A binder for ribonuclease VapC36 of Mycobacterium tuberculosis has to cover a chemically mixed surface, where aliphatic side chains on helices lie among arginines, a histidine, a glutamate and exposed backbone. The problem is to bury the greasy parts while leaving the polar groups with suitable partners. The binder here is a nanobody, numbered sequentially along its chain, and each trial is compared with the reference, the best design up to that point. All structures and effects on binding are computed, not measured.

Target sequence: MIVDTSAVVALVQGERPHATLVAAALAGAHSPVMSAPTVAECLIVLTARHGPVARTIFERLRSEIGLSVSSFTAEHAAATQRAFLRYGKGRHRAALNFGDCMTYATAQLGHQPLLAVGNDFPQTDLEFRGVVGYWPGVA

Starting nanobody, the initial reference: QVQLVESGGGLVRTGGSLRLSCAASGSASGMLYVKWYRQAPGLQREWIATIVSDSAASYASSVEGRFTGSRENEETVYLYLNNLEPEDTAVYYCEVYVLFEFESYWGQGTQVTVSS

In silico complex, binder last:
């Protein structure tokens, strides 16, 4: 299962009902994975909320959920461009941003379902395992 | 059910020191982080520190260099308040986030009063 930044943020922030639903999806998952650039995005997002300790928070969460980190290759970079052309912001109603396109590429090339929070990825051809709905901090 | 006990507040002269504690009971271990806040009369609650471990803490600029957090164990976090000034007078609160309970727990607050 490929994990997006939005799912990790929901867990760390305790955002209900999203945190509970994300945790339930993880309990049914085999080997949750986040690609290296998605980890970098996640750390920057968490740093904006928690400051420099964000890395320690992330590492403790990663240990608790058994989250592994995968490499991001030139093949993933090419797939990122294809994802943007098909589903990108300004091109499609899914409106994937740059980070979303990298997560999309990881899930597509790995033939794995995606765990995320929000409305963007459900409008793609990925197998979605996440949470759809409104949360004031996401808009 | 997690219960928080904040303690260590009191009356102190300018330049003095206090040690605040935030102790959780009933927790199975899972405190991801502890945040400290304060609220002075007539002001909004202000974030002042986030404590994750002895080597991982961050502070608001208003208290950096004077306040130091440490984690005693899985259930107890300290905040050392040094070189206190009258402007530090406030009710101090801890917020504990426990992973997988998806709840933040708050104490009732401990009063710190700094006299000139």
């Amino acid at each position: 299962m490929i994990v997006d930044t939005s799912a990790v943020v929901a867990l760390v922030q305790g955002e209900r009902p999203h945190a509970t639903l994300v945790a339930a999806a993880l309990a049914g998952a085999h080997s949750p994975v986040m690609s290296a650039p998605t980890v970098a995005e996640c750390l920057i997002v968490l740093t904006a909320r928690h400051g420099p300790v964000a890395r320690t928070i992330f590492e403790r969460l990663r240990s608790e959920i058994g989250l592994s980190v995968s490499s991001f290759t030139a093949e993933h970079a090419a797939a990122t461009q294809r994802a943007f052309l098909r589903y990108g912001k300004g091109r499609h109603r899914a409106a994937l941003n740059f980070g979303d396109c990298m997560t999309y590429a990881t899930a597509q090339l790995g033939h794995q379902p995606l765990l995320a929070v929000g409305n963007d990825f459900p409008q793609t051809d990925l197998e979605f395992r996440g949470v759809v709905g409104y949360w004031p901090g996401v808009a | 059910q997690v219960q928080l006990v904040e303690s260590g507040g009191g009356l102190v002269r300018t330049g003095g020191s206090l040690r605040l504690s935030c102790a959780a009971s009933g927790s199975a271990s899972g405190m991801l982080y502890v945040k400290w806040y304060r609220q002075a009369p007539g002001l909004q609650r202000e974030w002042i520190a986030t404590i994750v471990s002895d080597s991982a803490a961050s502070y608001a600029s208003s208290v950096e260099g004077r306040f130091t957090g440490s984690r005693e164990n899985e259930e107890t976090v300290y905040l050392y308040l040094n070189n206190l000034e009258p402007e530090d007078t406030a009710v101090y609160y801890c917020e504990v986030y426990v992973l997988f309970e998806f709840e933040s727990y708050w104490g009732q607050g401990t009063q710190v009063t700094v006299s000139s």

The first trial combines V52Y in CDR2 with E101W in CDR3. Val52 rests on the target's Val53, Thr56 and Ile57, and Glu101 hydrogen-bonds through its backbone to the target's Arg16. The pair is predicted to weaken binding greatly. No reliable pose emerges, so crowding by either large ring is only a conjecture.

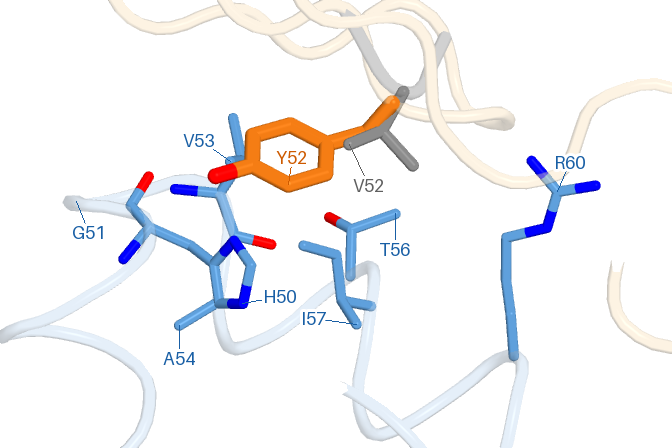
V52Y laid onto the earlier pose near target Val53, Thr56 and Ile57, with the old side chain gray, the new one orange and target residues blue. Dashes in these pictures mark polar contacts in a single prediction; the text follows the consensus of the predictions, so the two can differ.

E101D and F102W alter that same glutamate and its neighbor, which lies against target Leu11, Ala19, Thr20 and Ala23. Predicted binding is essentially unchanged, and neither change is kept. Asp101 has no steady partner, while Trp102 trades Ala19 and Thr20 for Leu61 and Ile65, suggesting a hydrophobic patch with room for different rings.

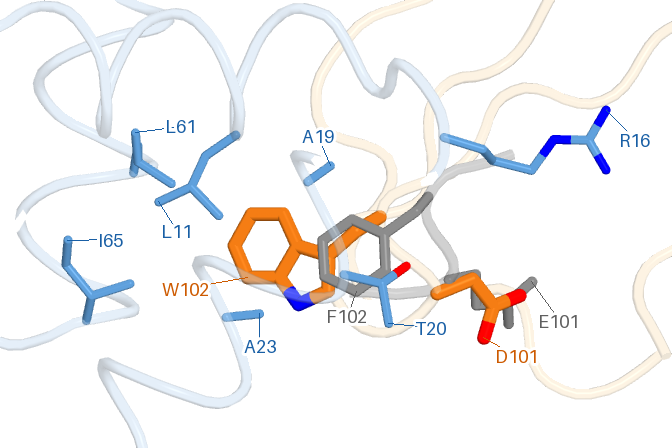
F102W and E101D with target Leu11, Arg16, Ala23, Leu61 and Ile65.

In CDR2, A56M replaces an alanine touching target Thr56, and S58Y a serine that grazes target His50, Pro52 and Val53. Together they are predicted to weaken binding. The variant cannot be placed with confidence, though the added bulk may be hard to accommodate.

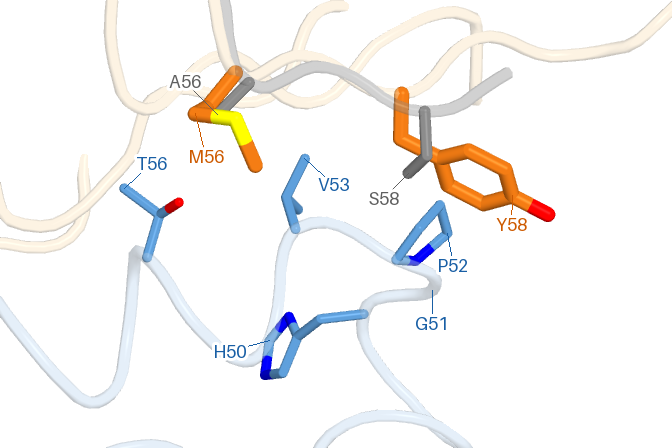
S58Y and A56M near target His50, Pro52, Val53 and Thr56.

V52L and A56R lengthen the valine on target Val53, Thr56 and Ile57 and the alanine on Thr56. This trial is predicted to strengthen binding and becomes the reference. Leu52 keeps all three partners, and Arg56 hydrogen-bonds to the threonine. The pose shifts, bringing the binder's Lys35 and Trp47 onto target His50 and ending both an attraction and a repulsion at target Arg60. The gain may come from this reseating and cannot be assigned to either change.

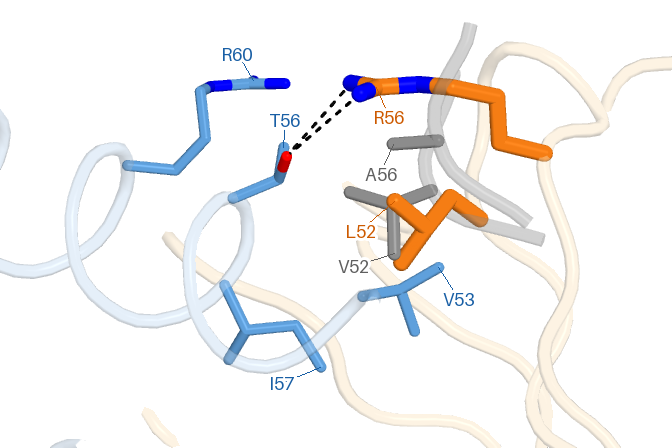
V52L and A56R with target Val53, Thr56, Ile57 and Arg60.

R56E reverses the charge of the residue now bonded to target Thr56. The change is predicted to strengthen binding further and is carried forward. Glu56 preserves both the hydrogen bond and the packing, so direct contacts do not explain the gain. An acid plausibly suits the neighborhood of target Arg60 better than a base does.

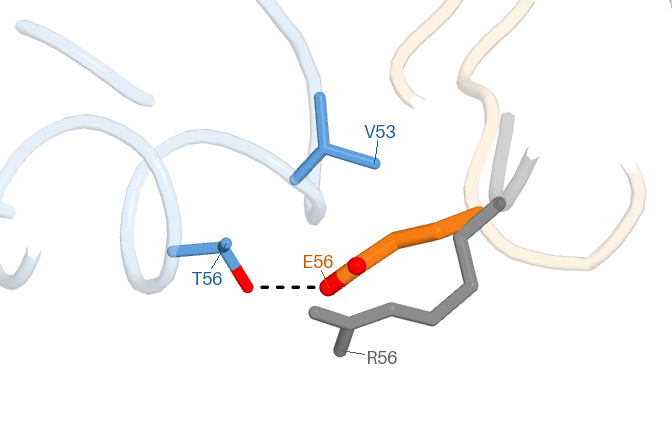
R56E with target Val53 and Thr56.

In CDR3, F100G removes a ring lying on target Glu64, and E103R replaces the salt-bridge partner of target Arg16. The pair is predicted to strengthen binding, giving a new reference. Gly100 hardly reaches Glu64 and Arg103 sits near a like charge, so their own contacts offer no explanation. Glycine may let the loop settle differently, since the binder's Phe102 gains contact with target Ala23.

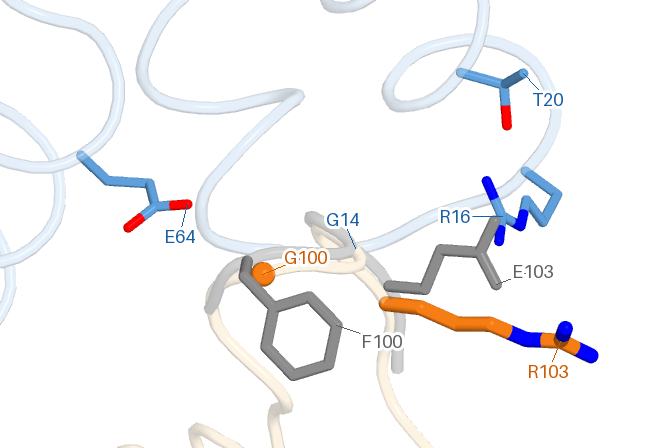
E103R and F100G with target Arg16 and Glu64.

L32W enlarges a CDR1 leucine on target Ile57 and Arg60, while T50M lengthens a CDR2 threonine on target His50 and Val53. The combination is predicted to weaken binding severely. It yields no trustworthy pose, and one or both sites may lack the space.

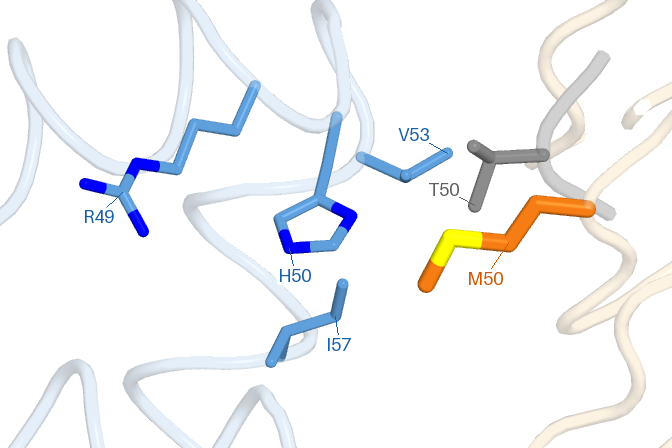
T50M near target Arg49, His50, Val53 and Ile57.

L52I and E56S act on the leucine covering target Val53, Thr56 and Ile57 and the glutamate bonded to Thr56. They too are predicted to weaken binding greatly. Ile52 retains the same partners, but Ser56 scarcely reaches the helix, and the binder's Ser58 loses its hold on target Gly51 and Val53. Shortening residue 56 is a likely cause, although isoleucine's branching could contribute.

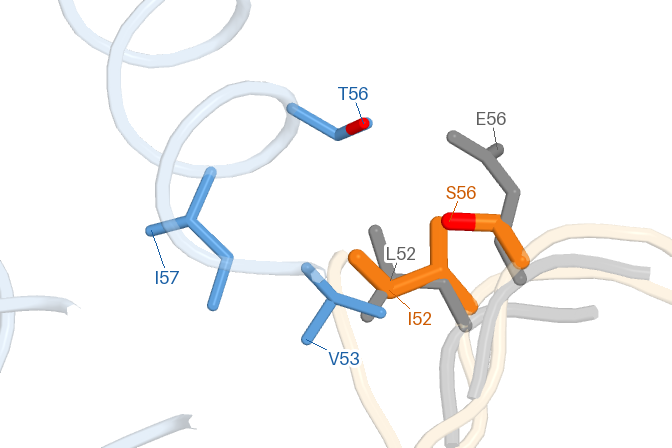
L52I and E56S with target Val53, Thr56 and Ile57.

Y33W replaces a CDR1 tyrosine that packs against target His50 and Ile57 and hydrogen-bonds to the backbone of target Val12. This change is predicted to weaken binding. Tryptophan keeps the packing but loses the bond, and the binder's Thr50 and Ser58 give up contacts, as though the larger ring displaces CDR2.

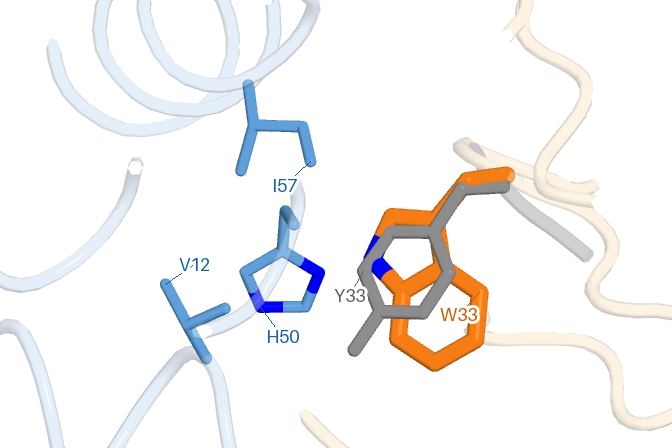
Y33W with target Val12, His50 and Ile57.

R103T removes the positive charge beside target Arg16. It is predicted to leave binding about the same, and the reference stands. Thr103 only brushes the target, while the binder's Ser104 gains a backbone hydrogen bond to target Gly14. The apparent repulsion probably costs little.

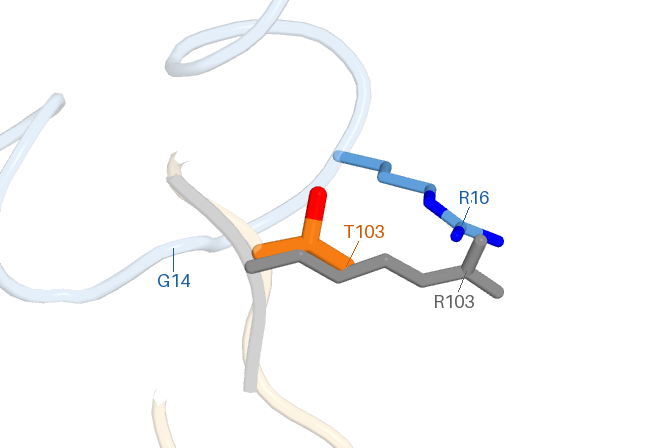
R103T with target Gly14 and Arg16.

S58R and G100D replace a serine bonded to the backbone of target His50 and Val53 and a glycine at the fringe of target Glu64. The trial is predicted to weaken binding. Arg58 keeps only a contact with target Gly51, Asp100 adds nothing, and the binder's Tyr33 loses its hydrogen bond. The small hydroxyl probably fits against backbone in a way arginine cannot, though an acid near Glu64 may also hurt.

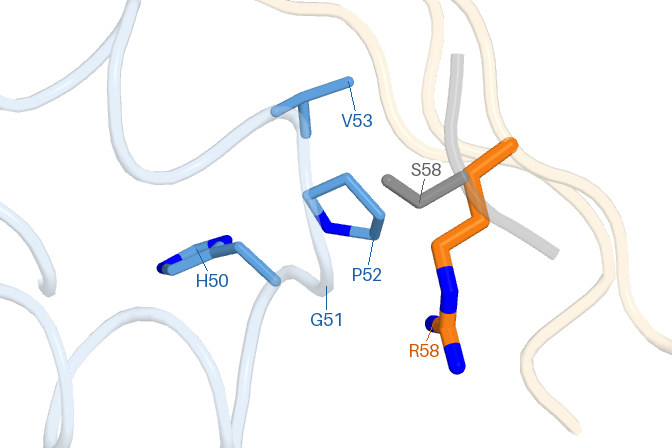
S58R with target His50, Gly51, Pro52 and Val53.

L99Y changes a CDR3 leucine nestled among target Arg60, Leu61 and Glu64. Tyrosine here is predicted to weaken binding. It loses Leu61 and only skims the other two, and a new salt bridge from the binder's Glu56 to Arg60 does not compensate. The flat ring seems a poorer fit than the branched chain.

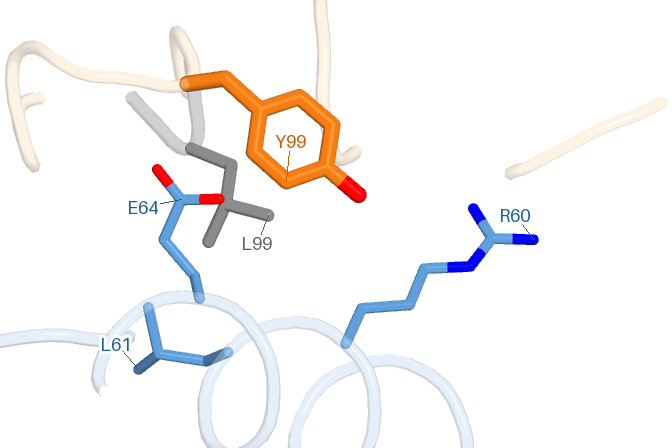
L99Y with target Arg60, Leu61 and Glu64.

L32I and Y33S alter both CDR1 residues on target Ile57, the leucine also touching Arg60 and the tyrosine His50 and Val12. The pair is predicted to weaken binding sharply. Ile32 holds only Arg60, Ser33 has no steady contact, and the binder's Ser58 comes loose. Uncovering Ile57 probably accounts for much of the loss.

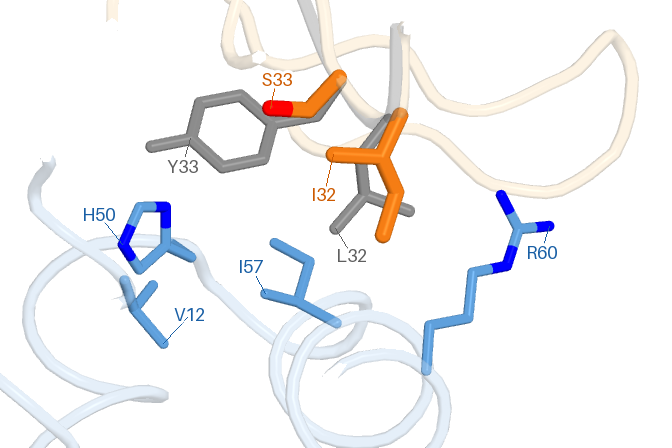
L32I and Y33S with target Val12, His50, Ile57 and Arg60.

Y33L takes the same tyrosine, and F102Y adds a hydroxyl to the ring now lying on target Leu11, Ala23, Leu61, Glu64 and Ile65. These changes are predicted to weaken binding greatly. Leu33 touches only Ile57, and Tyr102 loses Ile65. Reduced coverage at one site and a polar group in the other's greasy patch could each be responsible.

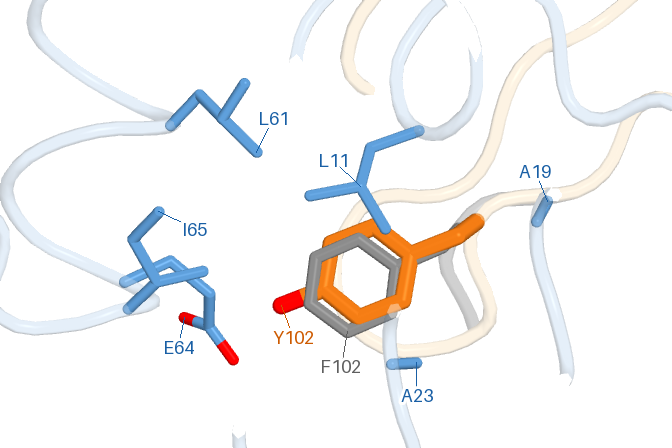
F102Y with target Leu11, Ala23, Leu61, Glu64 and Ile65.

M31D replaces a CDR1 methionine with no steady contact, alongside Y33W at the tyrosine on target Val12, His50 and Ile57. The combination is predicted to strengthen binding and becomes the reference. Target Arg60 now forms salt bridges with the binder's Asp31 and Asp54, hydrogen-bonds to Ser53 and lies against Trp33. Since Y33W alone was unfavorable against the same reference, Asp31 makes the difference, probably by organizing this network. Whether it needs the tryptophan is untested.

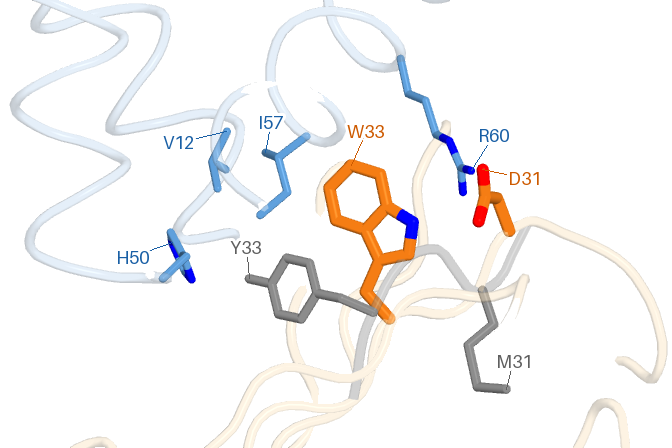
Y33W and M31D with target Val12, His50, Ile57 and Arg60.

Y97M replaces a CDR3 tyrosine that bonds to the backbone of target Leu11 and covers Leu11, Val12 and Gly14. Predicted binding hardly moves, and the tyrosine stays. Met97 retains Val12 and Gly14. New bonds from the binder's Lys35 and Thr50 to target backbone may offset the lost hydroxyl and a thinner network around Arg60.

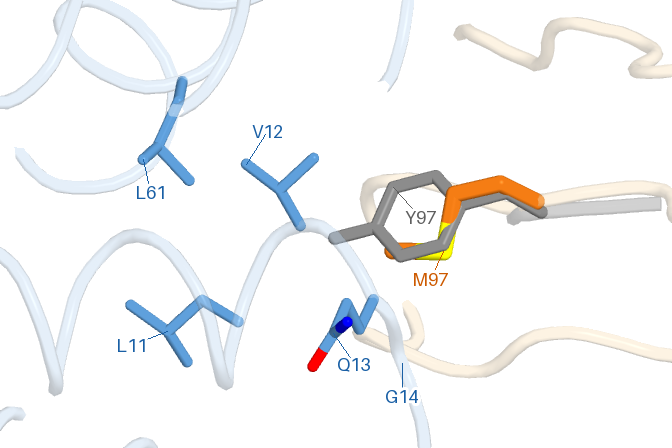
Y97M with target Leu11, Val12 and Gly14.

S53I and R103D change the serine bonded to target Arg60 and the arginine near target Arg16. Together they are predicted to weaken binding. Asp103 makes a salt bridge with Arg16, but Ile53 loses the hydrogen bond. Because charge at 103 seemed to matter little earlier, the missing serine is the likelier cause.

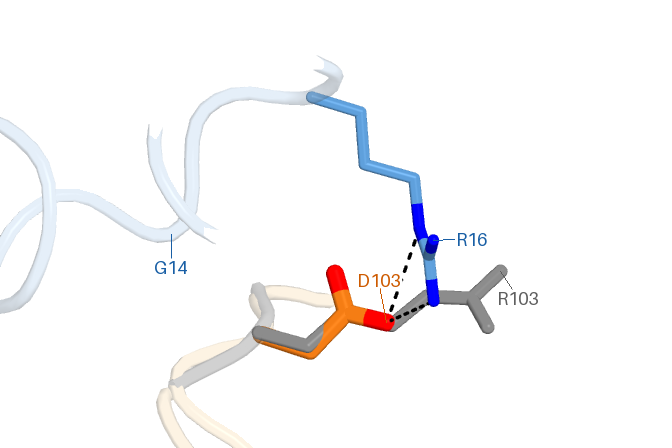
R103D with target Gly14 and Arg16.

The best design carries M31D, Y33W, V52L, A56E, F100G and E103R. It has a confidently modelled interface and is predicted to bind far more strongly than the starting nanobody.

Final sequence: QVQLVESGGGLVRTGGSLRLSCAASGSASGDLWVKWYRQAPGLQREWIATILSDSEASYASSVEGRFTGSRENEETVYLYLNNLEPEDTAVYYCEVYVLGEFRSYWGQGTQVTVSS

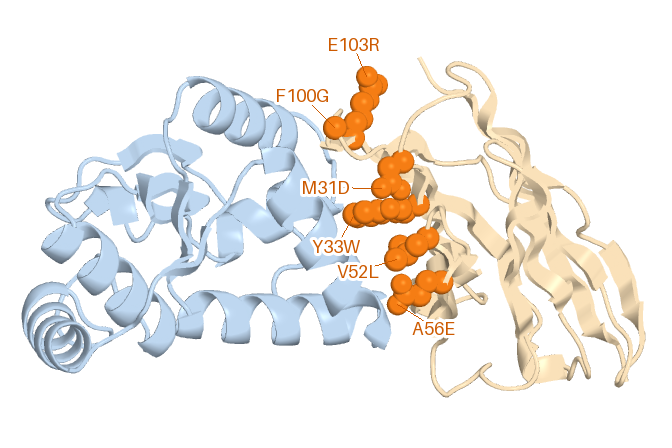
The final complex, with the target pale blue, the binder pale orange and side chains that differ from the start as orange spheres.

For this target, the predictions favor surrounding Arg60 with acids and a hydroxyl, supplied by the binder's Asp31, Asp54 and Ser53. Along the target helix from Val53 to Ile57, they favor leucine at binder position 52, glutamate at 56 and a small serine at 58. Position 33 prefers an aromatic ring over target Ile57, with tryptophan favored only in the company of Asp31. In CDR3, Leu99 and a hydrophobic ring at 102 cover the patch around target Leu11, Leu61 and Ile65, while 97 accepts tyrosine or methionine.

The predictions argue against shrinking binder residue 33 or putting tyrosine at 99. With less certainty, since these changes came in pairs, they also discourage added bulk at 32, 50 and 58 and a ring at 52. A salt bridge to target Arg16 appears dispensable and is a poor trade for a partner of Arg60.